How does a binder grip a surface that is part bare backbone, part grease and part charge? That is the problem at this site on a PF08922 domain protein from Leptospira, where a strand runs beside a helix bearing both hydrophobic and charged side chains.

Target sequence: MNSVTIQFQATVWIYPGKGGWHFLTLPVKISKEIRTILDKTHRSWGMIPVLAKIGITSWNTSIFPEKNSIKYVLPLKANVRKKEKITVNQKVRVSITIQF

The binder is a nanobody, numbered sequentially along its chain rather than by an antibody scheme.

Starting sequence: QVQLVESGGGLVQAGGSLRLSCAASGFTVSDYAVGWYRQAPGKQRELVAAILSSGMTLYGDSVKGRFTISRGNAKNTVYLQMNSLSVEDTAVYYCARSKLPYGVMISPSDVGYWGQGTQVTVSS

Co-folded model of the target and the binder:
């Protein structure tokens, strides 16, 4: 099984609605490369388990396809945001690792 | 004409390090997936590491955490830093490029161009 490491910067946004979910959107070029790797490994374009890291904090989560887009989104859990002092509209650098 | 020229191979003791270079000509390294495959005697070529146009990096399971791929766009060169080498890393290492711009590389069938290879031998 091969691993993929992705580093990118993105601006934190909040999904409108209940729950106040915070997200980062993966860049389109990276999202396309992920989809191509999934195709070549015979995996669907659905949810992908990842290990995420911001600053010194790592956590297991998933990236999800964004509605009506080829892009993926990464949810930011409340405890991660508290530890790393992350707020909406902040640009953050994140690393994600995917096992294929 | 596409050329991939590997350098930096050789003999090294277990636990040691080597840095491989792949000097590319005939294309811009940042427009393609470029990386390294290896072949040990009696085995099939396997992905070691690749860097994609976006800068995304891929690593084979066998090199997890020990090898680092990087790209020097000014020199049109891709590098493989190999640390904590063991006998199992003994192989011919080939620089490789994807068939098409903005492609990916996972299996050898994704490769459009191969270098001539450089031998890495790890002694115990």
């Amino acid at each position: 099984m091969n691993s993929v490491t992705i580093q990118f910067q993105a601006t934190v946004w909040i999904y409108p609605g209940k729950g106040g979910w915070h997200f980062l959107t993966l860049p389109v070029k990276i999202s396309k490369e992920i989809r191509t790797i999934l195709d070549k490994t015979h995996r669907s374009w659905g949810m992908i388990p990842v290990l995420a890291k911001i600053g010194i904090t790592s956590w297991n989560t998933s990236i999800f396809p964004e509605k009506n887009s080829i892009k993926y989104v990464l949810p930011l859990k409340a405890n991660v945001r508290k530890k790393e002092k992350i707020t909406v509209n902040q640009k953050v650098r994140v690393s994600i690792t995917i096992q294929f | 004409q596409v050329q991939l020229v590997e350098s930096g191979g050789g003999l090294v003791q277990a636990g040691g390090s080597l840095r491989l270079s792949c000097a590319a000509s005939g294309f811009t390294v940042s427009d393609y997936a470029v990386g390294w495959y290896r072949q040990a005697p009696g085995k099939q070529r396997e992905l070691v590491a690749a860097i994609l146009s976006s800068g995304m990096t891929l690593y084979g399971d066998s090199v997890k955490g020990r090898f680092t791929i990087s790209r020097g766009n000014a020199k049109n060169t891709v590098y493989l830093q190999m640390n904590s080498l063991s006998v199992e890393d003994t192989a011919v290492y080939y620089c490789a490029r994807s068939k098409l711009p903005y492609g990916v590389m996972i299996s050898p069938s994704d490769v459009g161009y191969w270098g001539q290879g450089t031998q890495v031998t790890v002694s115990s």

All structures and binding outcomes here are computed, not measured. Each trial mutates the parent, meaning the best design so far.

## Trial 1: L58Y

Q: Leu58, in the binder's CDR2, rests against the target's Val4 and Ile37. How would L58Y change the interaction?

A: It is predicted to weaken it greatly, so Leu58 stays. No reliable bound structure emerges; tyrosine may be too bulky for this hydrophobic spot.

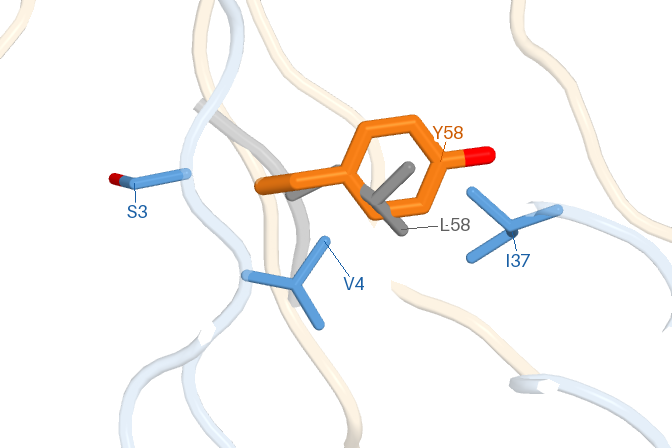
L58Y beside target Ser3, Val4 and Ile37, with the old side chain gray, the new one orange and target residues blue. These views use one predicted model apiece and draw its polar contacts as dashes; some don't hold up in repeat predictions, and the text doesn't count them.

## Trial 2: Y59S

Q: Binder Tyr59 hydrogen-bonds to target Ser3, backbone to backbone. Does binding survive Y59S intact?

A: Yes, and predicted binding improves, making this the parent. Serine keeps the backbone pairing and adds a side-chain hydrogen bond to Ser3, which may explain the gain.

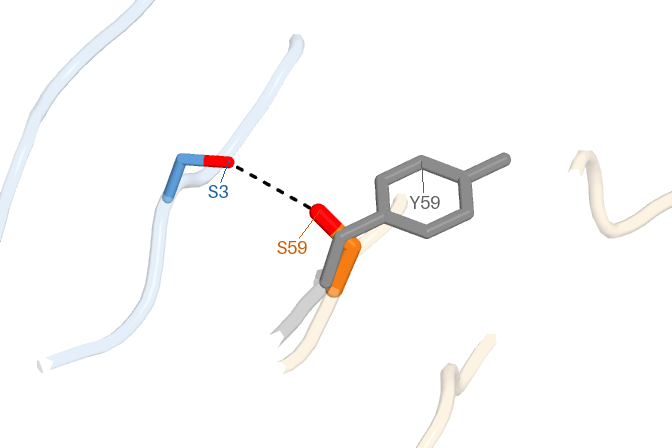
Y59S beside target Ser3.

## Trial 3: T57N

Q: Binder Thr57 pairs its backbone with target Thr5. T57N: keep or toss?

A: Either, since predicted binding is about the same; the parent stays. Asparagine preserves the pairing, which presumably depends little on the side chain.

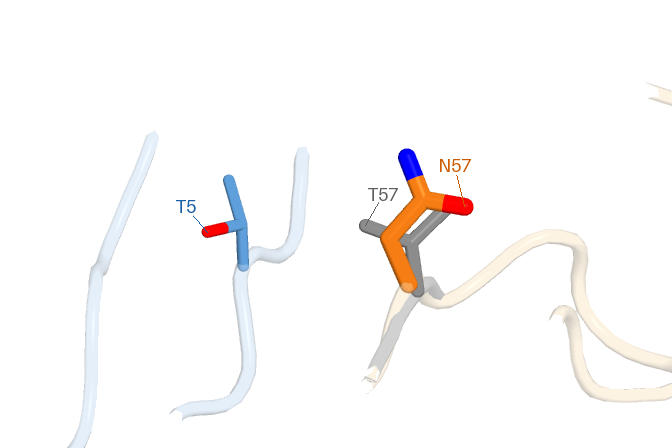
T57N beside target Thr5.

## Trial 4: M56W

Q: Binder Met56 nestles among target Val4, Ile6, Glu33 and Ile34. Imagine the parent with only M56W. How would its affinity compare?

A: Predicted affinity is far lower, and the mutation is dropped. The binder has no dependable placement, perhaps because tryptophan cannot fit between strand and helix.

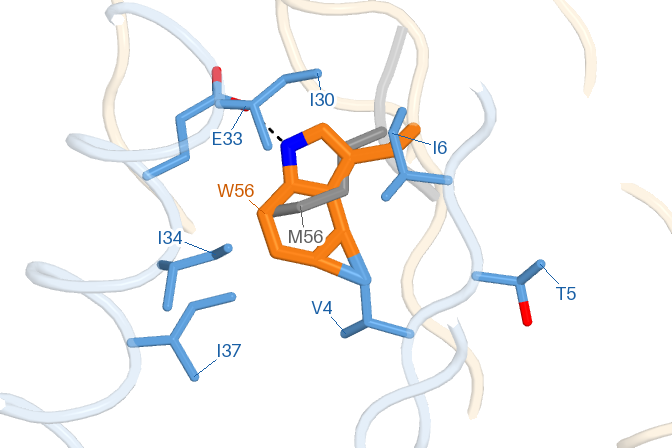
M56W amid target Val4, Ile6, Ile30, Glu33 and Ile34.

## Trial 5: S54N/D110E

Q: Binder Ser54 touches target Lys29 and Ile30 and hydrogen-bonds to Glu33, while Asp110 in CDR3 forms a salt bridge with target Lys40. Is S54N/D110E predicted to be the better binder?

A: No, it is predicted far worse, and the parent stands. No convincing complex forms. Both side chains lengthen, possibly misaligning polar contacts, but neither can be blamed alone.

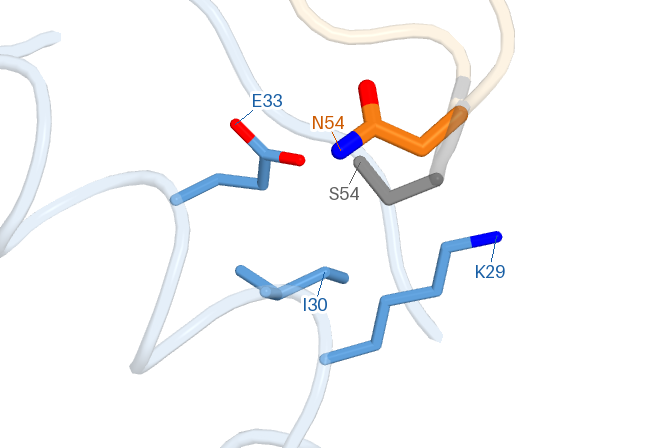
S54N near target Lys29, Ile30 and Glu33.

## Trial 6: T57R/M105L

Q: Binder Thr57 pairs with target Thr5, and Met105 in CDR3 makes no lasting target contact. Does T57R/M105L reduce binding?

A: No, predicted binding increases, and both mutations carry forward. Arg57 keeps the backbone pairing, Leu105 also lacks a stable contact, and Ser59 loses its side-chain bond to target Ser3. These contacts don't explain the gain.

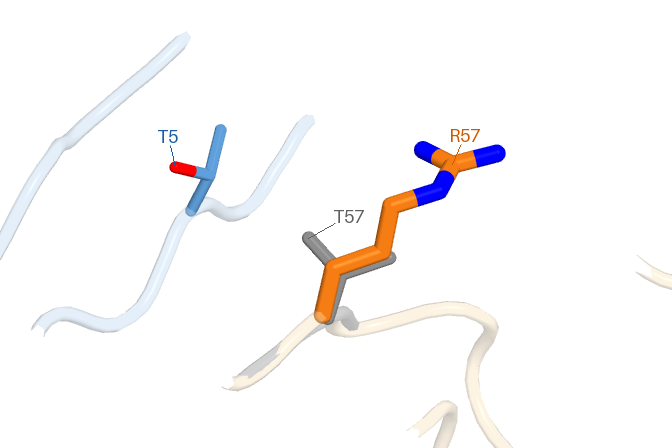
T57R beside target Thr5.

## Trial 7: S59Y

Q: Binder Ser59 still pairs its backbone with target Ser3. How would reverting it, S59Y, change the interaction?

A: It would sharply weaken the modelled interaction, so Ser59 stays. Tyrosine only grazes target Asn2. Binder Ser53 loses its bond to target Lys29, and binder Met56 loses target Ile30 and Glu33. Tyrosine did pair with the strand in the starting design, so its bulk seems harder to accommodate in this parent.

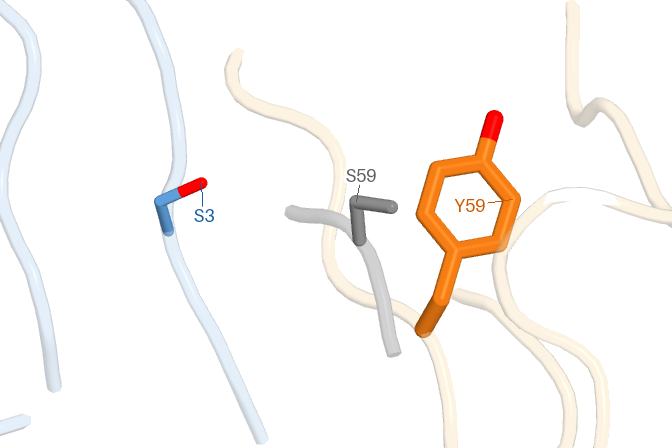
S59Y beside target Ser3.

## Trial 8: M56G

Q: Binder Met56 now contacts target Val4, Ile6, Ile30, Glu33 and Ile34. Does binding survive M56G intact?

A: Yes, and predicted binding improves greatly, giving a new parent. Glycine merely brushes target Thr5 and Ile6. However, binder Leu58 trades target Ile37 for Phe100, binder Ile106 also reaches Phe100, and framework Asp61 gains a backbone hydrogen bond to target Asn2. Removing the side chain probably lets the binder settle differently, consistent with tryptophan's poor showing here.

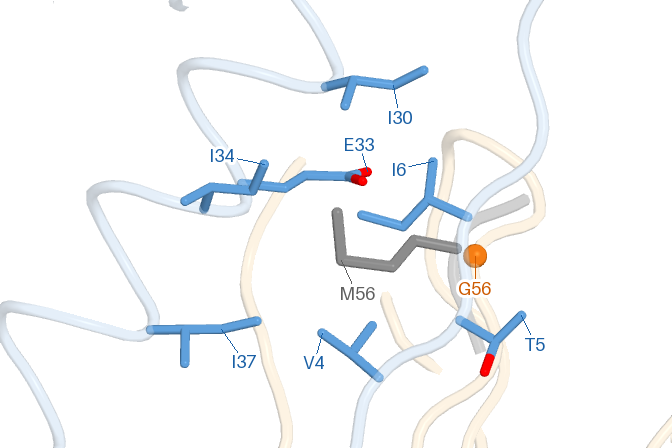
M56G amid target Val4, Thr5, Ile6, Ile30, Glu33 and Ile34.

## Trial 9: R57T/L58Y

Q: Binder Arg57 pairs with target Thr5, and Leu58 lies against target Val4 and Phe100. R57T/L58Y: keep or toss?

A: Toss; predicted binding is much worse. Tyr58 retains both neighbors, but Thr57 only skims the strand and Ser59 loses its pairing. Binder Asp61 releases target Met1, though binder Lys64 gains a bond there. Tyrosine may pry the strands apart, but this pair alone cannot show that.

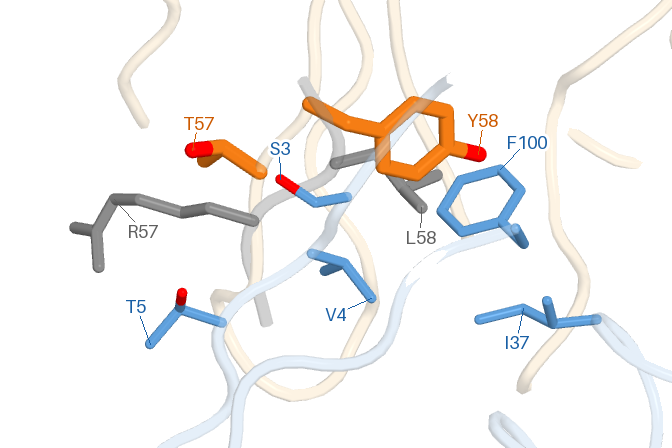
R57T/L58Y near target Ser3, Val4, Thr5 and Phe100.

## Trial 10: S53T

Q: Binder Ser53 hydrogen-bonds to target Lys29 and, through its backbone, Glu33. Imagine changing only this residue, S53T. How would affinity compare?

A: Predicted affinity is comparable, and the parent stays. Threonine makes only glancing contact with both, and binder Tyr102 leaves Lys29, suggesting these contacts are dispensable.

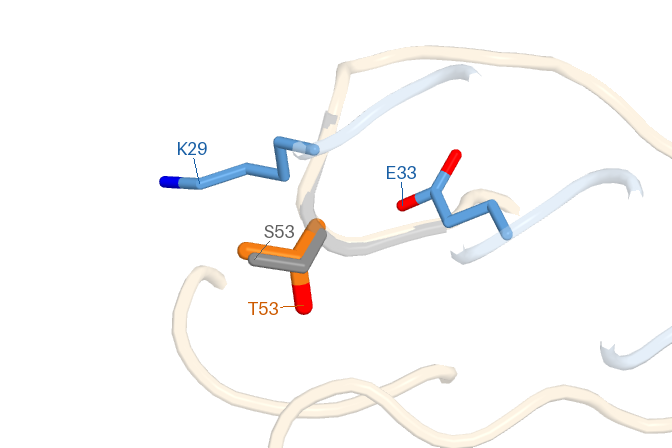
S53T near target Lys29 and Glu33.

## Trial 11: S53A

Q: S53A removes the binder hydroxyl that bonds to target Lys29. Is this variant predicted to bind better?

A: No, it is predicted comparable, so Ser53 remains. Alanine scarcely reaches target Glu33, again suggesting that this position's hydrogen bonds add little.

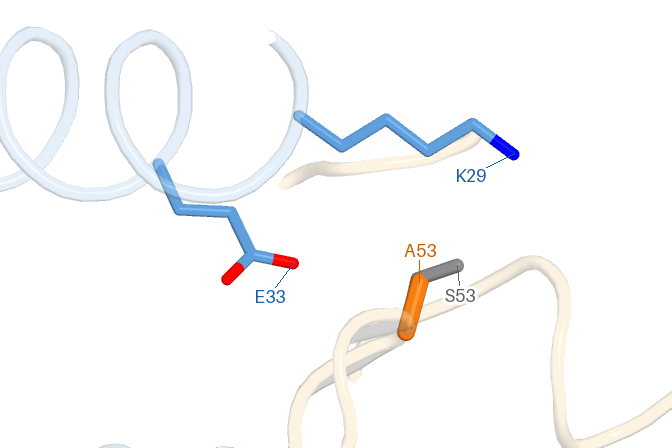
S53A near target Lys29 and Glu33.

## Trial 12: R57T

Q: Binder Arg57 meets target Thr5 through its backbone. Does R57T alone reduce binding?

A: No, predicted binding holds, and the parent keeps Arg57. Threonine maintains the pairing. This points to L58Y as the problem in trial 9 and suggests arginine is unnecessary in this parent.

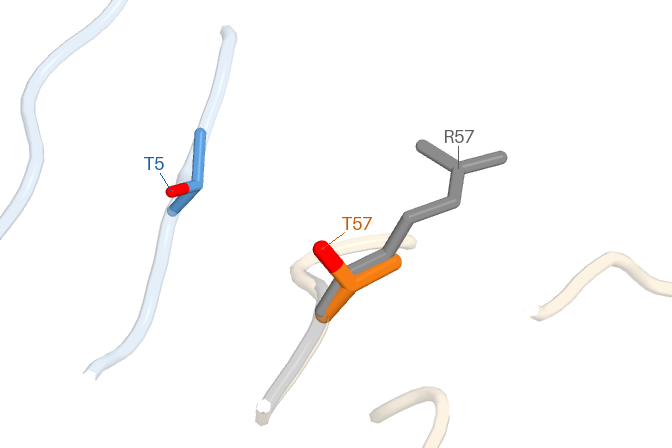
R57T beside target Thr5.

## Trial 13: L52F/V104S

Q: Leu52 in CDR2 leans on target Glu33, and Val104 in CDR3 on target Thr36, Ile37 and Lys40. How would L52F/V104S change the interaction?

A: It is expected to weaken it severely, and the pair is dropped. The bound arrangement is uncertain. Crowding by phenylalanine, loss of valine's hydrophobic contact with the helix, or both could be responsible.

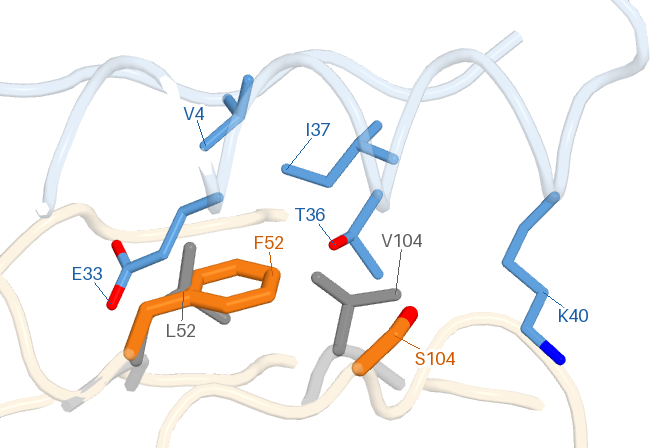
L52F/V104S near target Glu33, Thr36, Ile37 and Lys40.

## Trial 14: S54M

Q: Binder Ser54 touches target Lys29 and bonds to Glu33 through backbone and hydroxyl. Does binding survive S54M intact?

A: No, predicted binding weakens, so Ser54 stays. Methionine touches both residues and keeps the backbone bond, but not the side-chain one. Binder Ser53 and Tyr102 lose target Lys29, and binder Val104 loses target Ile37. A small hydrogen-bond donor likely suits the glutamate better.

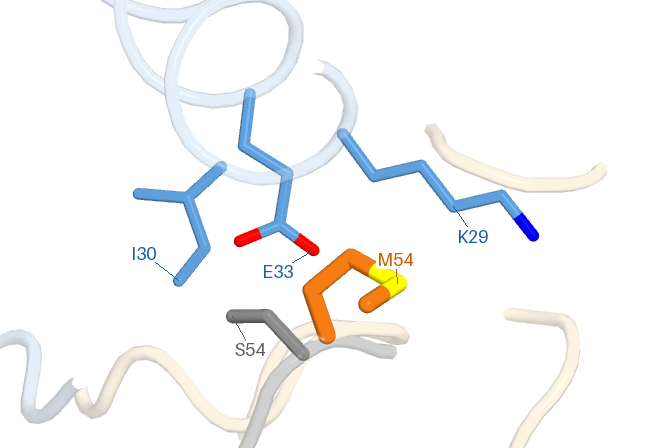
S54M near target Lys29, Ile30 and Glu33.

## Trial 15: L58N/S59N

Q: Binder Leu58 contacts target Val4 and Phe100, while Ser59 pairs with target Ser3. L58N/S59N: keep or toss?

A: Toss; computed binding falls steeply. Asn58 keeps only Val4, and Asn59 loses the pairing. Bonds from binder Ser53 to target Lys29 and binder Asp61 to target Asn2 also vanish. An amide probably suits the hydrophobic patch poorly, though either mutation could be responsible.

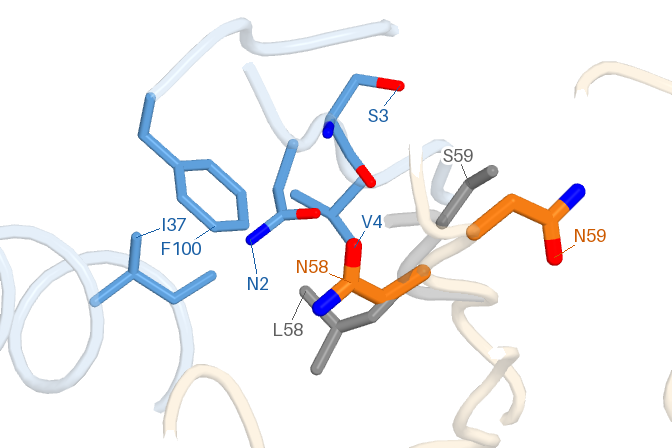
L58N/S59N near target Asn2, Ser3, Val4 and Phe100.

## Trial 16: L52N/R57T

Q: Binder Leu52 sits against target Glu33, and Arg57 pairs with target Thr5. Imagine the parent with L52N/R57T. How would its affinity compare?

A: Predicted affinity is far lower, and the parent stands. No trustworthy complex emerges. Since R57T alone is tolerated, L52N is the likely cause, perhaps through lost nonpolar contact with Glu33's carbon chain.

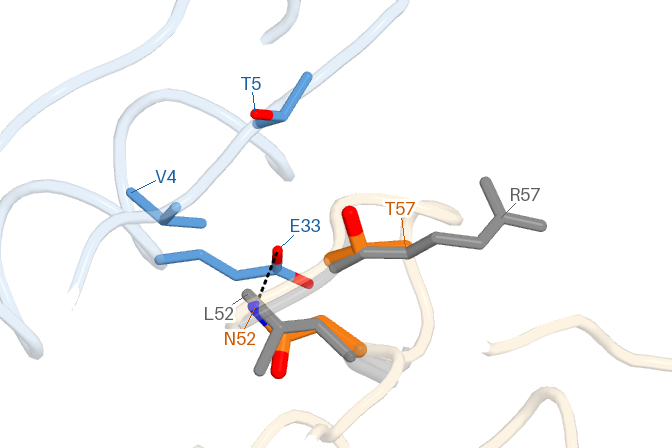
L52N/R57T near target Val4, Thr5 and Glu33.

## What this target wants

The best design comes from trial 8 and carries M56G/T57R/Y59S/M105L. It is predicted to bind far better than the start, with a confidently modelled interface.

Final sequence: QVQLVESGGGLVQAGGSLRLSCAASGFTVSDYAVGWYRQAPGKQRELVAAILSSGGRLSGDSVKGRFTISRGNAKNTVYLQMNSLSVEDTAVYYCARSKLPYGVLISPSDVGYWGQGTQVTVSS

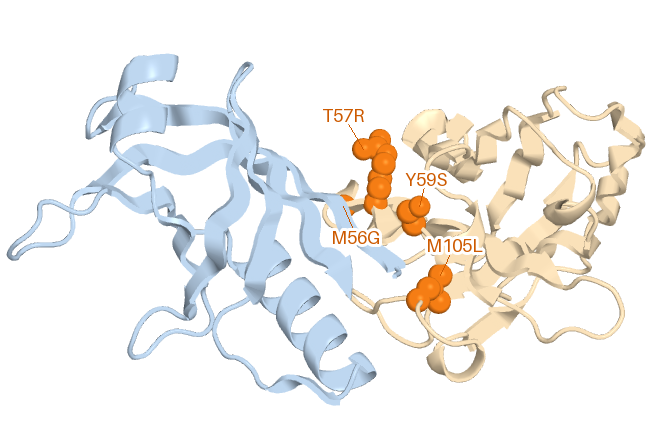
The final complex, with the target pale blue, the binder pale orange and side chains that differ from the start as orange spheres.

The predictions favor a CDR2 that pairs backbones with the target strand, binder positions 57 and 59 facing target Thr5 and Ser3. Along that stretch they prefer glycine at 56, leucine at 58 against target Val4 and Phe100, and serine at 59. Framework Asp61 holds the target's N-terminus.

On the helix, they favor binder Leu52 and the small hydroxyl of Ser54 at target Glu33. CDR3 supplies hydrophobic Val104 and Ile106 around target Ile37, and acidic Asp110 opposite target Lys40, though no trial isolates these. Binder positions 53 and 57 tolerate every single substitution tried.

The predictions argue against bulk at binder positions 54, 56, 58 and 59 and, less directly, against polar replacements at 52, 58 and 104. As Met56 shows, a side chain can touch plenty of the target and still be worth removing.